Designing a Minibinder Against Imm6

A tryptophan on a bare strand edge marks the binding site of the Streptomyces immunity protein Imm6, with largely hydrophobic helices nearby. The starting binder, 81 residues long, pairs a strand with that edge and lays two helices against the target.

Target sequence: MTREELTNLALSALGQGLADERQEAMGTLATLILRGRANAFGMLHAYALIATRSWVQRHGEADRDGLWVFGAVDEEGADVPIDAVEQHQIFAMRFTVACANDDDAMMAALFEVAAGHPDPFYFPQCAIAVYDLALESLRDVAPDAAP

Starting binder: MLLDEDFTEEDRESILKAFKRAAKSKSGGFVFRLKGDGRRLMFRFIKVSADDDDLDDEERRLVESNKKSKEEVMEELERLR

Structure prediction before any mutation:
Amino acid sequence: MTREELTNLALSALGQGLADERQEAMGTLATLILRGRANAFGMLHAYALIATRSWVQRHGEADRDGLWVFGAVDEEGADVPIDAVEQHQIFAMRFTVACANDDDAMMAALFEVAAGHPDPFYFPQCAIAVYDLALESLRDVAPDAAP
Amino acid sequence: MLLDEDFTEEDRESILKAFKRAAKSKSGGFVFRLKGDGRRLMFRFIKVSADDDDLDDEERRLVESNKKSKEEVMEELERLR
């Protein structure tokens, strides 16, 4: 699969999600992933880049030196241990943070663990979580989409 | 090494089945929730200084938590290999 074909399918799945066509989006994601591990990785990387760029745009920190990190807080602002969060959501945060830090080795390690996981549902859940994070980042920039 | 393996036919069948199952989910977006209690979380992506001297206590805890998180991933990878 060419890079252009991969990009077009990845954007199609986002367009389908924005139109609330989730079943179609999942079919498109499955098509990408089943083309092979290289295409699956490229898809996750593209979504992580979208989410990263959305956060940089909203927070205005595009050019500062430093390290991206993630954490979780409850509604009262208290720290929440990461192990209290769903594992596929933790994967999406880890993968996206690794992408934000240009940590190719960590992205590769995360992918290998998910793709080799003994639970056959874990890898698709992880892929869906990365996709959903990118999708949500795009919804957050819509000015008239009040809750 | 990551990208020099491809899915077996058995893997492909399992992946397809898992996506079909996931497509029946009513979740239409990323949901920040605690396991088992439904309360909302805020996931924060923040950029902290690379210089330890500039970090406050909360930032230091996040850096340490993220270091441990990376170690956990590498340990899991070793168990697969």

All structures and binding outcomes here are computed predictions, and none is measured. Each candidate adds binder mutations to the baseline, the best design so far, and only improvements are carried forward.

1. Problem: Is V48->Q likely to harm binding? Solution: Yes, likely very harmful. In the binder's second strand, V48 pairs its backbone with target L67 and rests against L67 and V69. With glutamine, the binder cannot be placed reliably, which suggests that this spot needs a nonpolar, strand-forming residue.

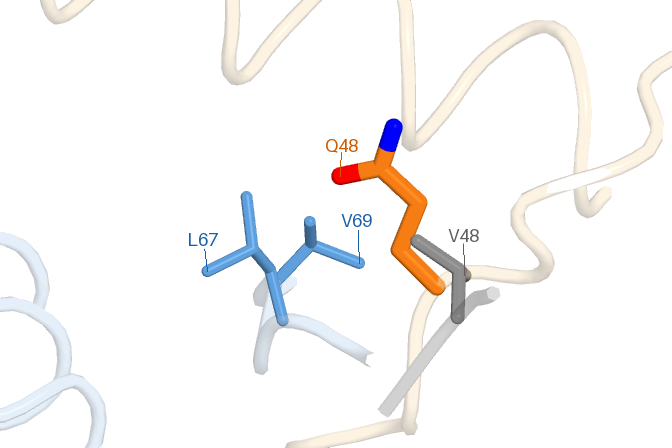
V48->Q beside target L67 and V69, with the old side chain gray, the new one orange and target residues blue. Here and below, any dashes link polar atoms that lie close in one sampled model; the text goes by what most predictions agree on, which may be fewer bonds.

2. Problem: True or false: F30->L/E58->S weakens predicted binding. Solution: False; it barely shifts. The smaller loop residue L30 keeps target A129 and D132 but loses Q89 and L133. In the second helix, S58 removes a negative charge near target D79. A loss and a gain may cancel.

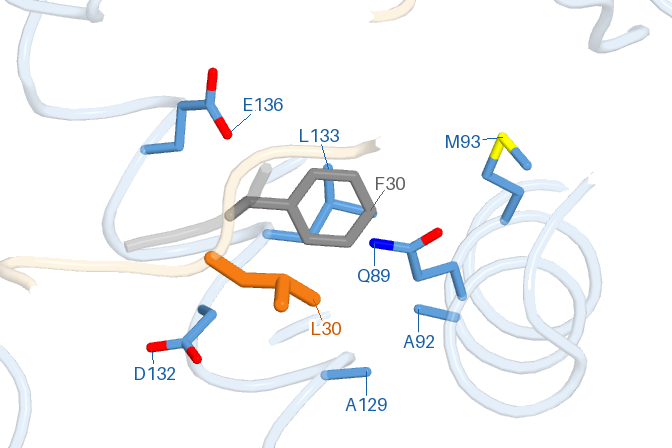
F30->L among target Q89, A129, D132 and L133.

3. Problem: Were the binder to carry A18->M/K70->V, how would it fare? Solution: Likely worse than the baseline. In the first helix, M18 adds target F121 and Q125 to its contact with P124. In the second, V70 gives up a salt bridge to target D103, and binder V73 and M74 lose target M106. These losses may outweigh the gain.

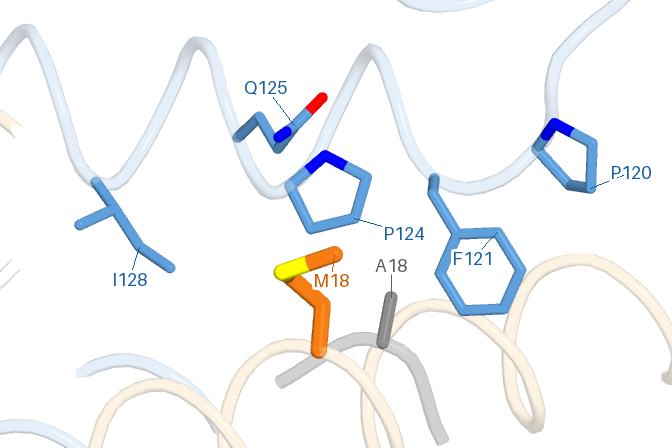
A18->M near target F121, P124 and Q125.

4. Problem: Is L2->F/A18->F likely to harm binding? Solution: No, likely neutral. Near the binder's N-terminus, F2 keeps target E112 but loses A108 and F111. Binder F18 spreads from target P124 onto F121, Q125 and I128, yet the pair brings no net benefit.

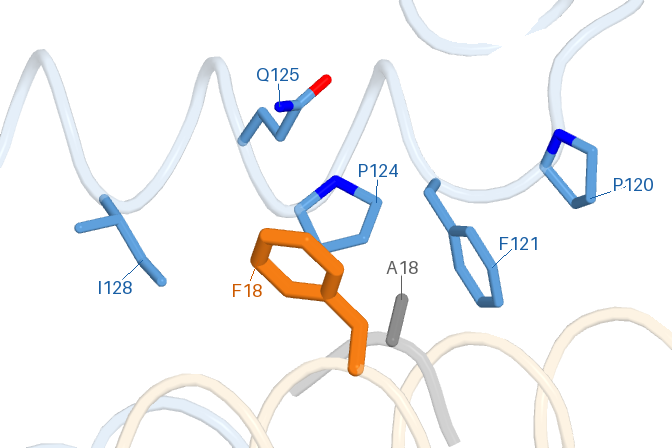
A18->F near target F121, P124, Q125 and I128.

5. Problem: True or false: N66->H weakens modelled binding. Solution: False; it hardly changes. This second-helix position loses its hydrogen bond to the backbone of target F70 and now lies against L67 and V69. That bond appears replaceable.

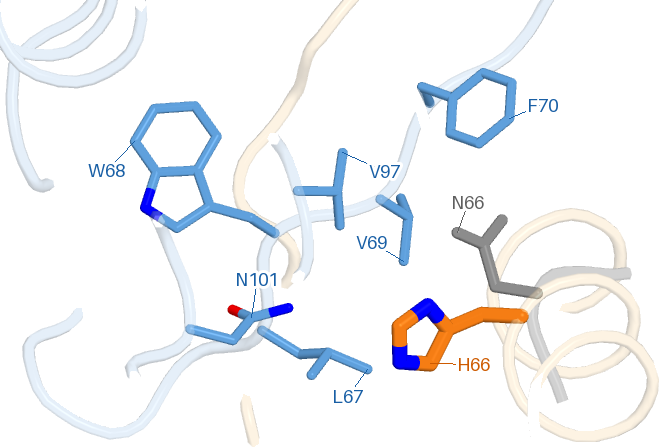
N66->H beside target L67, V69 and F70.

6. Problem: How would a binder with K35->L fare? Solution: Likely on par with the baseline. The loop lysine hydrogen-bonds to the backbones of target D83 and A84 and touches V85 and E86, whereas leucine holds no lasting contact. New packing by binder L2 and L3 may compensate.

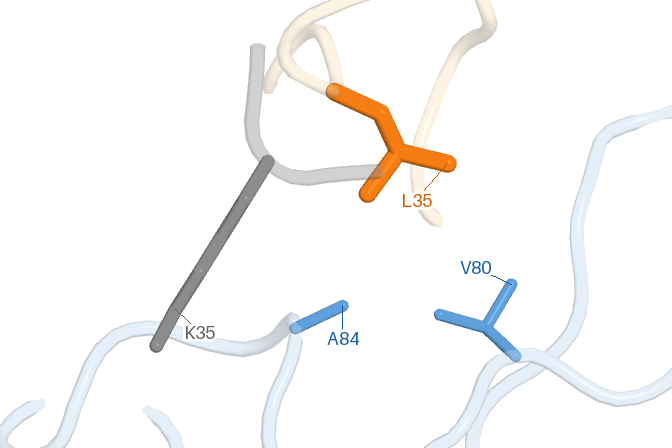
K35->L near target V80 and A84, with the old binder laid onto the new pose.

7. Problem: Is A18->M/M42->K/V73->T likely to be harmful? Solution: No, likely neutral. Binder M18 again reaches target F121 and Q125, and K42 preserves strand pairing with target V73. In the second helix, T73 loses target R94 but keeps M106, A109 and L110. Since M18 is tolerated here, K70->V becomes the likelier culprit in candidate 3.

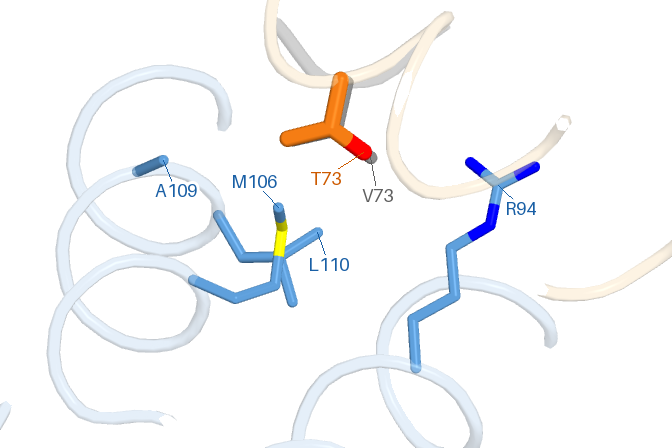
Binder V73->T among target R94, M106, A109 and L110.

8. Problem: True or false: F7->W/S14->G/M42->K weakens predicted binding. Solution: False, it is predicted to strengthen, and this becomes the baseline. In the N-terminal loop, W7 keeps target I33, G36, R37 and F123, adds L34 and A115, and hydrogen-bonds to the I33 backbone. In the first helix, G14 only grazes target P120, where serine packed, while binder K42 keeps its strand pairing. Tryptophan's larger ring and NH donor plausibly explain the gain, though it is not tested alone.

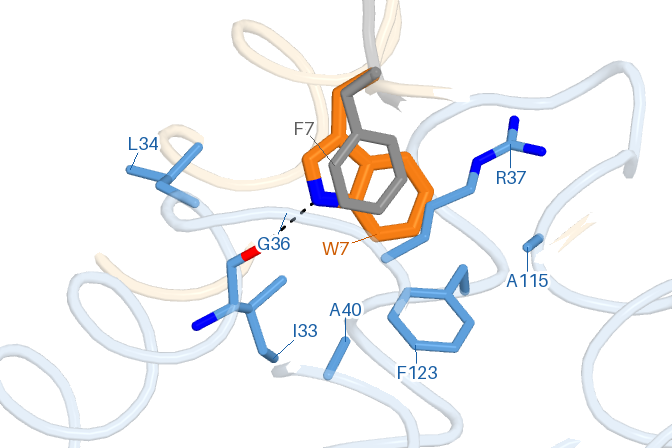
F7->W among target I33, L34, R37, A115 and F123.

9. Problem: Were the binder to carry R44->F, how would it fare? Solution: Likely level with the baseline. This strand position trades a salt bridge with target D79 for contact with A72. Its backbone pairing with target G71 survives and may matter more than the side chain.

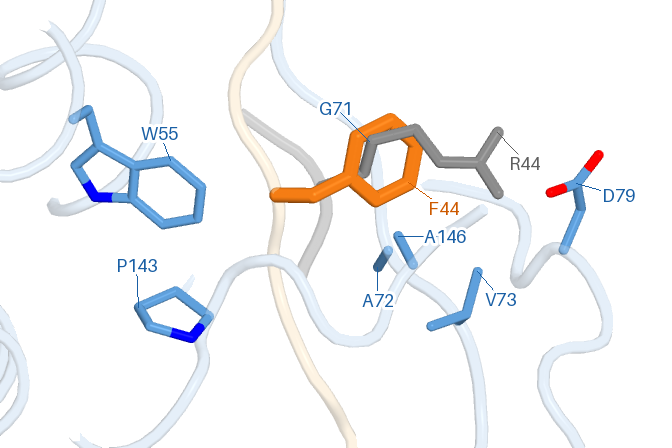
R44->F beside target G71, A72, V73 and D79.

10. Problem: Is F43->P likely to harm binding? Solution: No, likely beneficial, and it joins the baseline. Proline keeps target M93 but releases L133, while binder F45 picks up target L133 and F70. Proline usually disrupts strands, so the gain is surprising; removing a ring may let its neighbours settle.

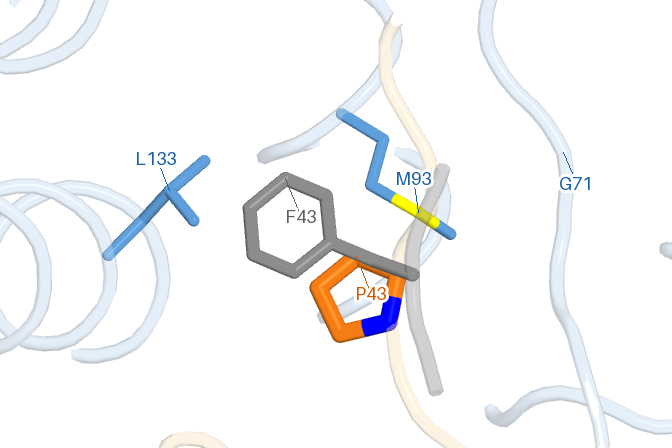
F43->P near target G71, M93 and L133.

11. Problem: True or false: E5->Q weakens computed binding. Solution: False; it stays about the same. Both versions of this loop residue merely brush target R37, so the charge probably contributes little in this baseline.

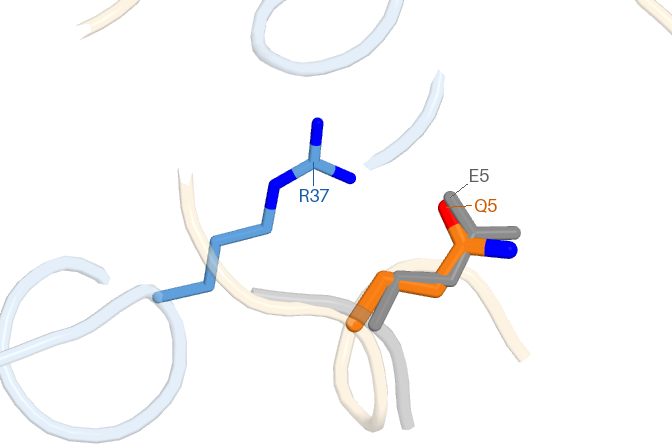
E5->Q near target R37.

12. Problem: How would a binder with F32->L/K35->D fare? Solution: Likely on par with the baseline. In the first strand, F32 only skims target Q89, whereas leucine settles against V85, Q89 and M93. Binder position 35 scarcely reaches target A84 either way. The contacts do not explain why the added packing brings nothing.

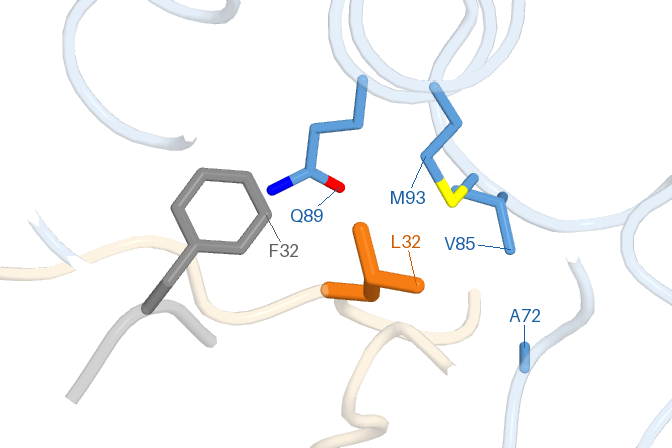
F32->L near target V85, Q89 and M93, with the old binder laid onto the new pose.

13. Problem: Is I46->K/E58->D/N66->Q likely to harm binding? Solution: Yes, likely harmful. Strand residue K46 still pairs with the backbone of target V69 but loses isoleucine's packing there. Binder D58 has no stable contact, ending the closeness to target D79, and Q66 moves its hydrogen bond from target F70 to W68. Positions 58 and 66 tolerate other mutations, so I46->K is suspect, though unproven.

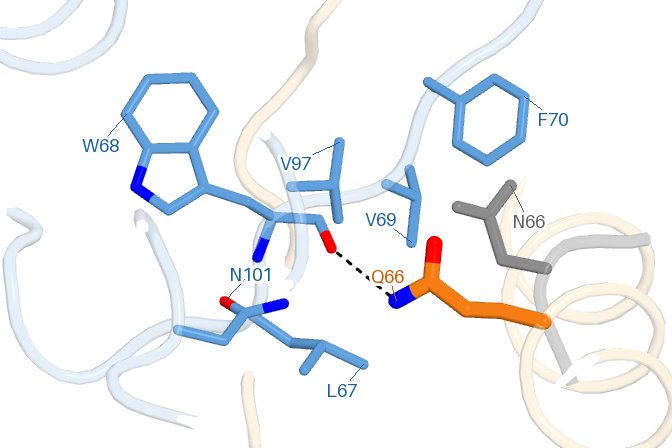
N66->Q beside target W68, V69 and F70.

14. Problem: True or false: L16->F/F45->V weakens predicted binding. Solution: False, stronger binding is expected, and both enter the baseline. In the first helix, F16 loses contact with target L34. Strand residue V45 keeps target W55 and meets W68, giving up F70, M93, V97 and L133. Binder F30 now reaches target M93, and binder F32 reaches target F70 and A72, suggesting that valine makes room for them.

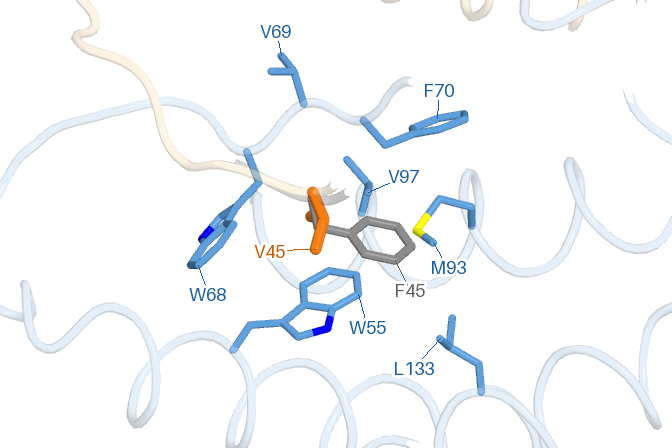
F45->V among target W55, W68, F70 and M93.

15. Problem: Were the binder to carry V45->F, how would it fare? Solution: Likely worse than the baseline. The ring regains target F70, M93, V97 and L133, but binder F30 loses target M93 and binder F32 loses target F70 and I90. This reversal isolates valine's benefit, apparently that it does not compete with those rings.

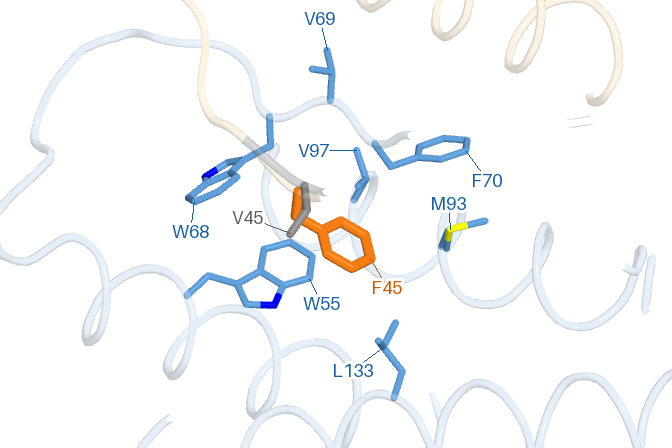
V45->F among target F70, M93, V97 and L133.

16. Problem: Is G29->S likely to be harmful? Solution: No, likely neutral. The loop glycine lies at the fringe of target D132 and E136, and serine only grazes E136, so little seems at stake.

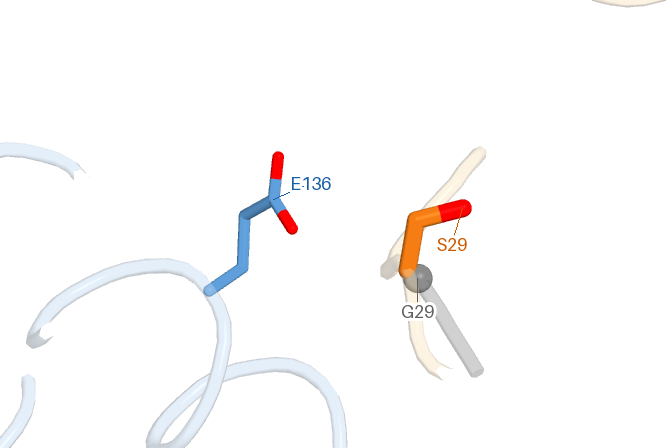
G29->S near target E136.

17. Problem: True or false: V45->F/A50->K weakens modelled binding. Solution: True, it is predicted to weaken. Loop residue K50 turns glancing contacts into a salt bridge with target D65 and packing against G66. However, binder F45 again spreads onto target F70 and M93, while binder F32 loses target F70, A72 and I90. The salt bridge seems unable to offset this.

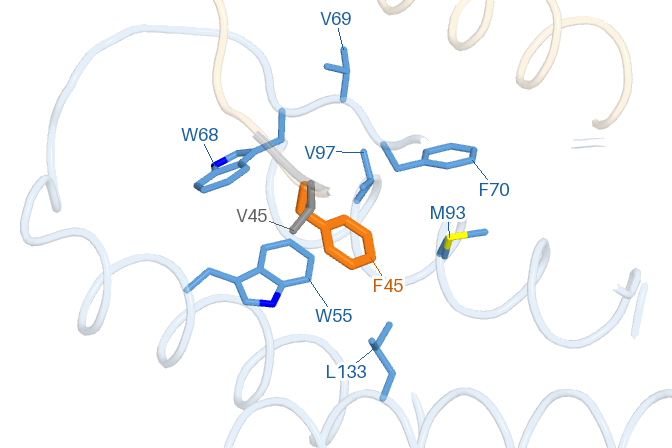
V45->F among target W55, W68, F70 and M93.

The best design is candidate 14, which carries F7->W/S14->G/L16->F/M42->K/F43->P/F45->V and is predicted to bind far better than the start.

Final binder: MLLDEDWTEEDREGIFKAFKRAAKSKSGGFVFRLKGDGRRLKPRVIKVSADDDDLDDEERRLVESNKKSKEEVMEELERLR

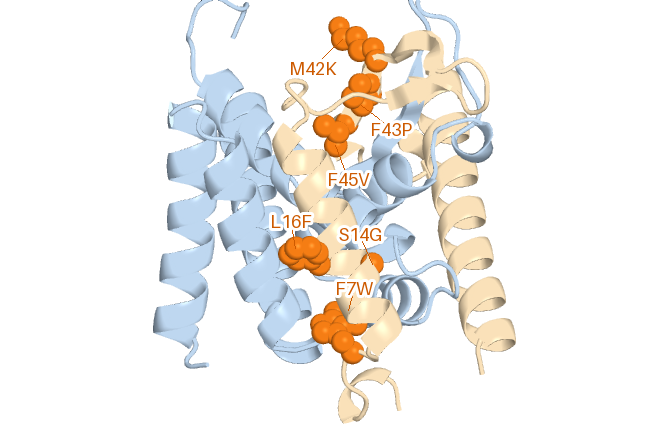
The final complex, with the target pale blue, the binder pale orange and side chains that differ from the start as orange spheres.

The predictions favor a binder strand paired with target L67 through V73. Nonpolar, branched side chains suit binder positions 45, 46 and 48, with valine at 45 facing target W55 and W68. Proline at 43 and valine at 45 both beat phenylalanine, the valine apparently leaving binder F30 and F32 room around target M93.

Elsewhere, the favored design sets tryptophan at position 7 against target I33 and F123. Its hydrophobic I15 and F19 cover target I33 and P124, and its V73 and L77 cover the target helix from M106 to V113. The predictions argue against glutamine at binder position 48 and phenylalanine at 45, and less certainly against losing I46 or K70. Extra contacts at one position are no guarantee of improvement, especially when they displace a neighbour.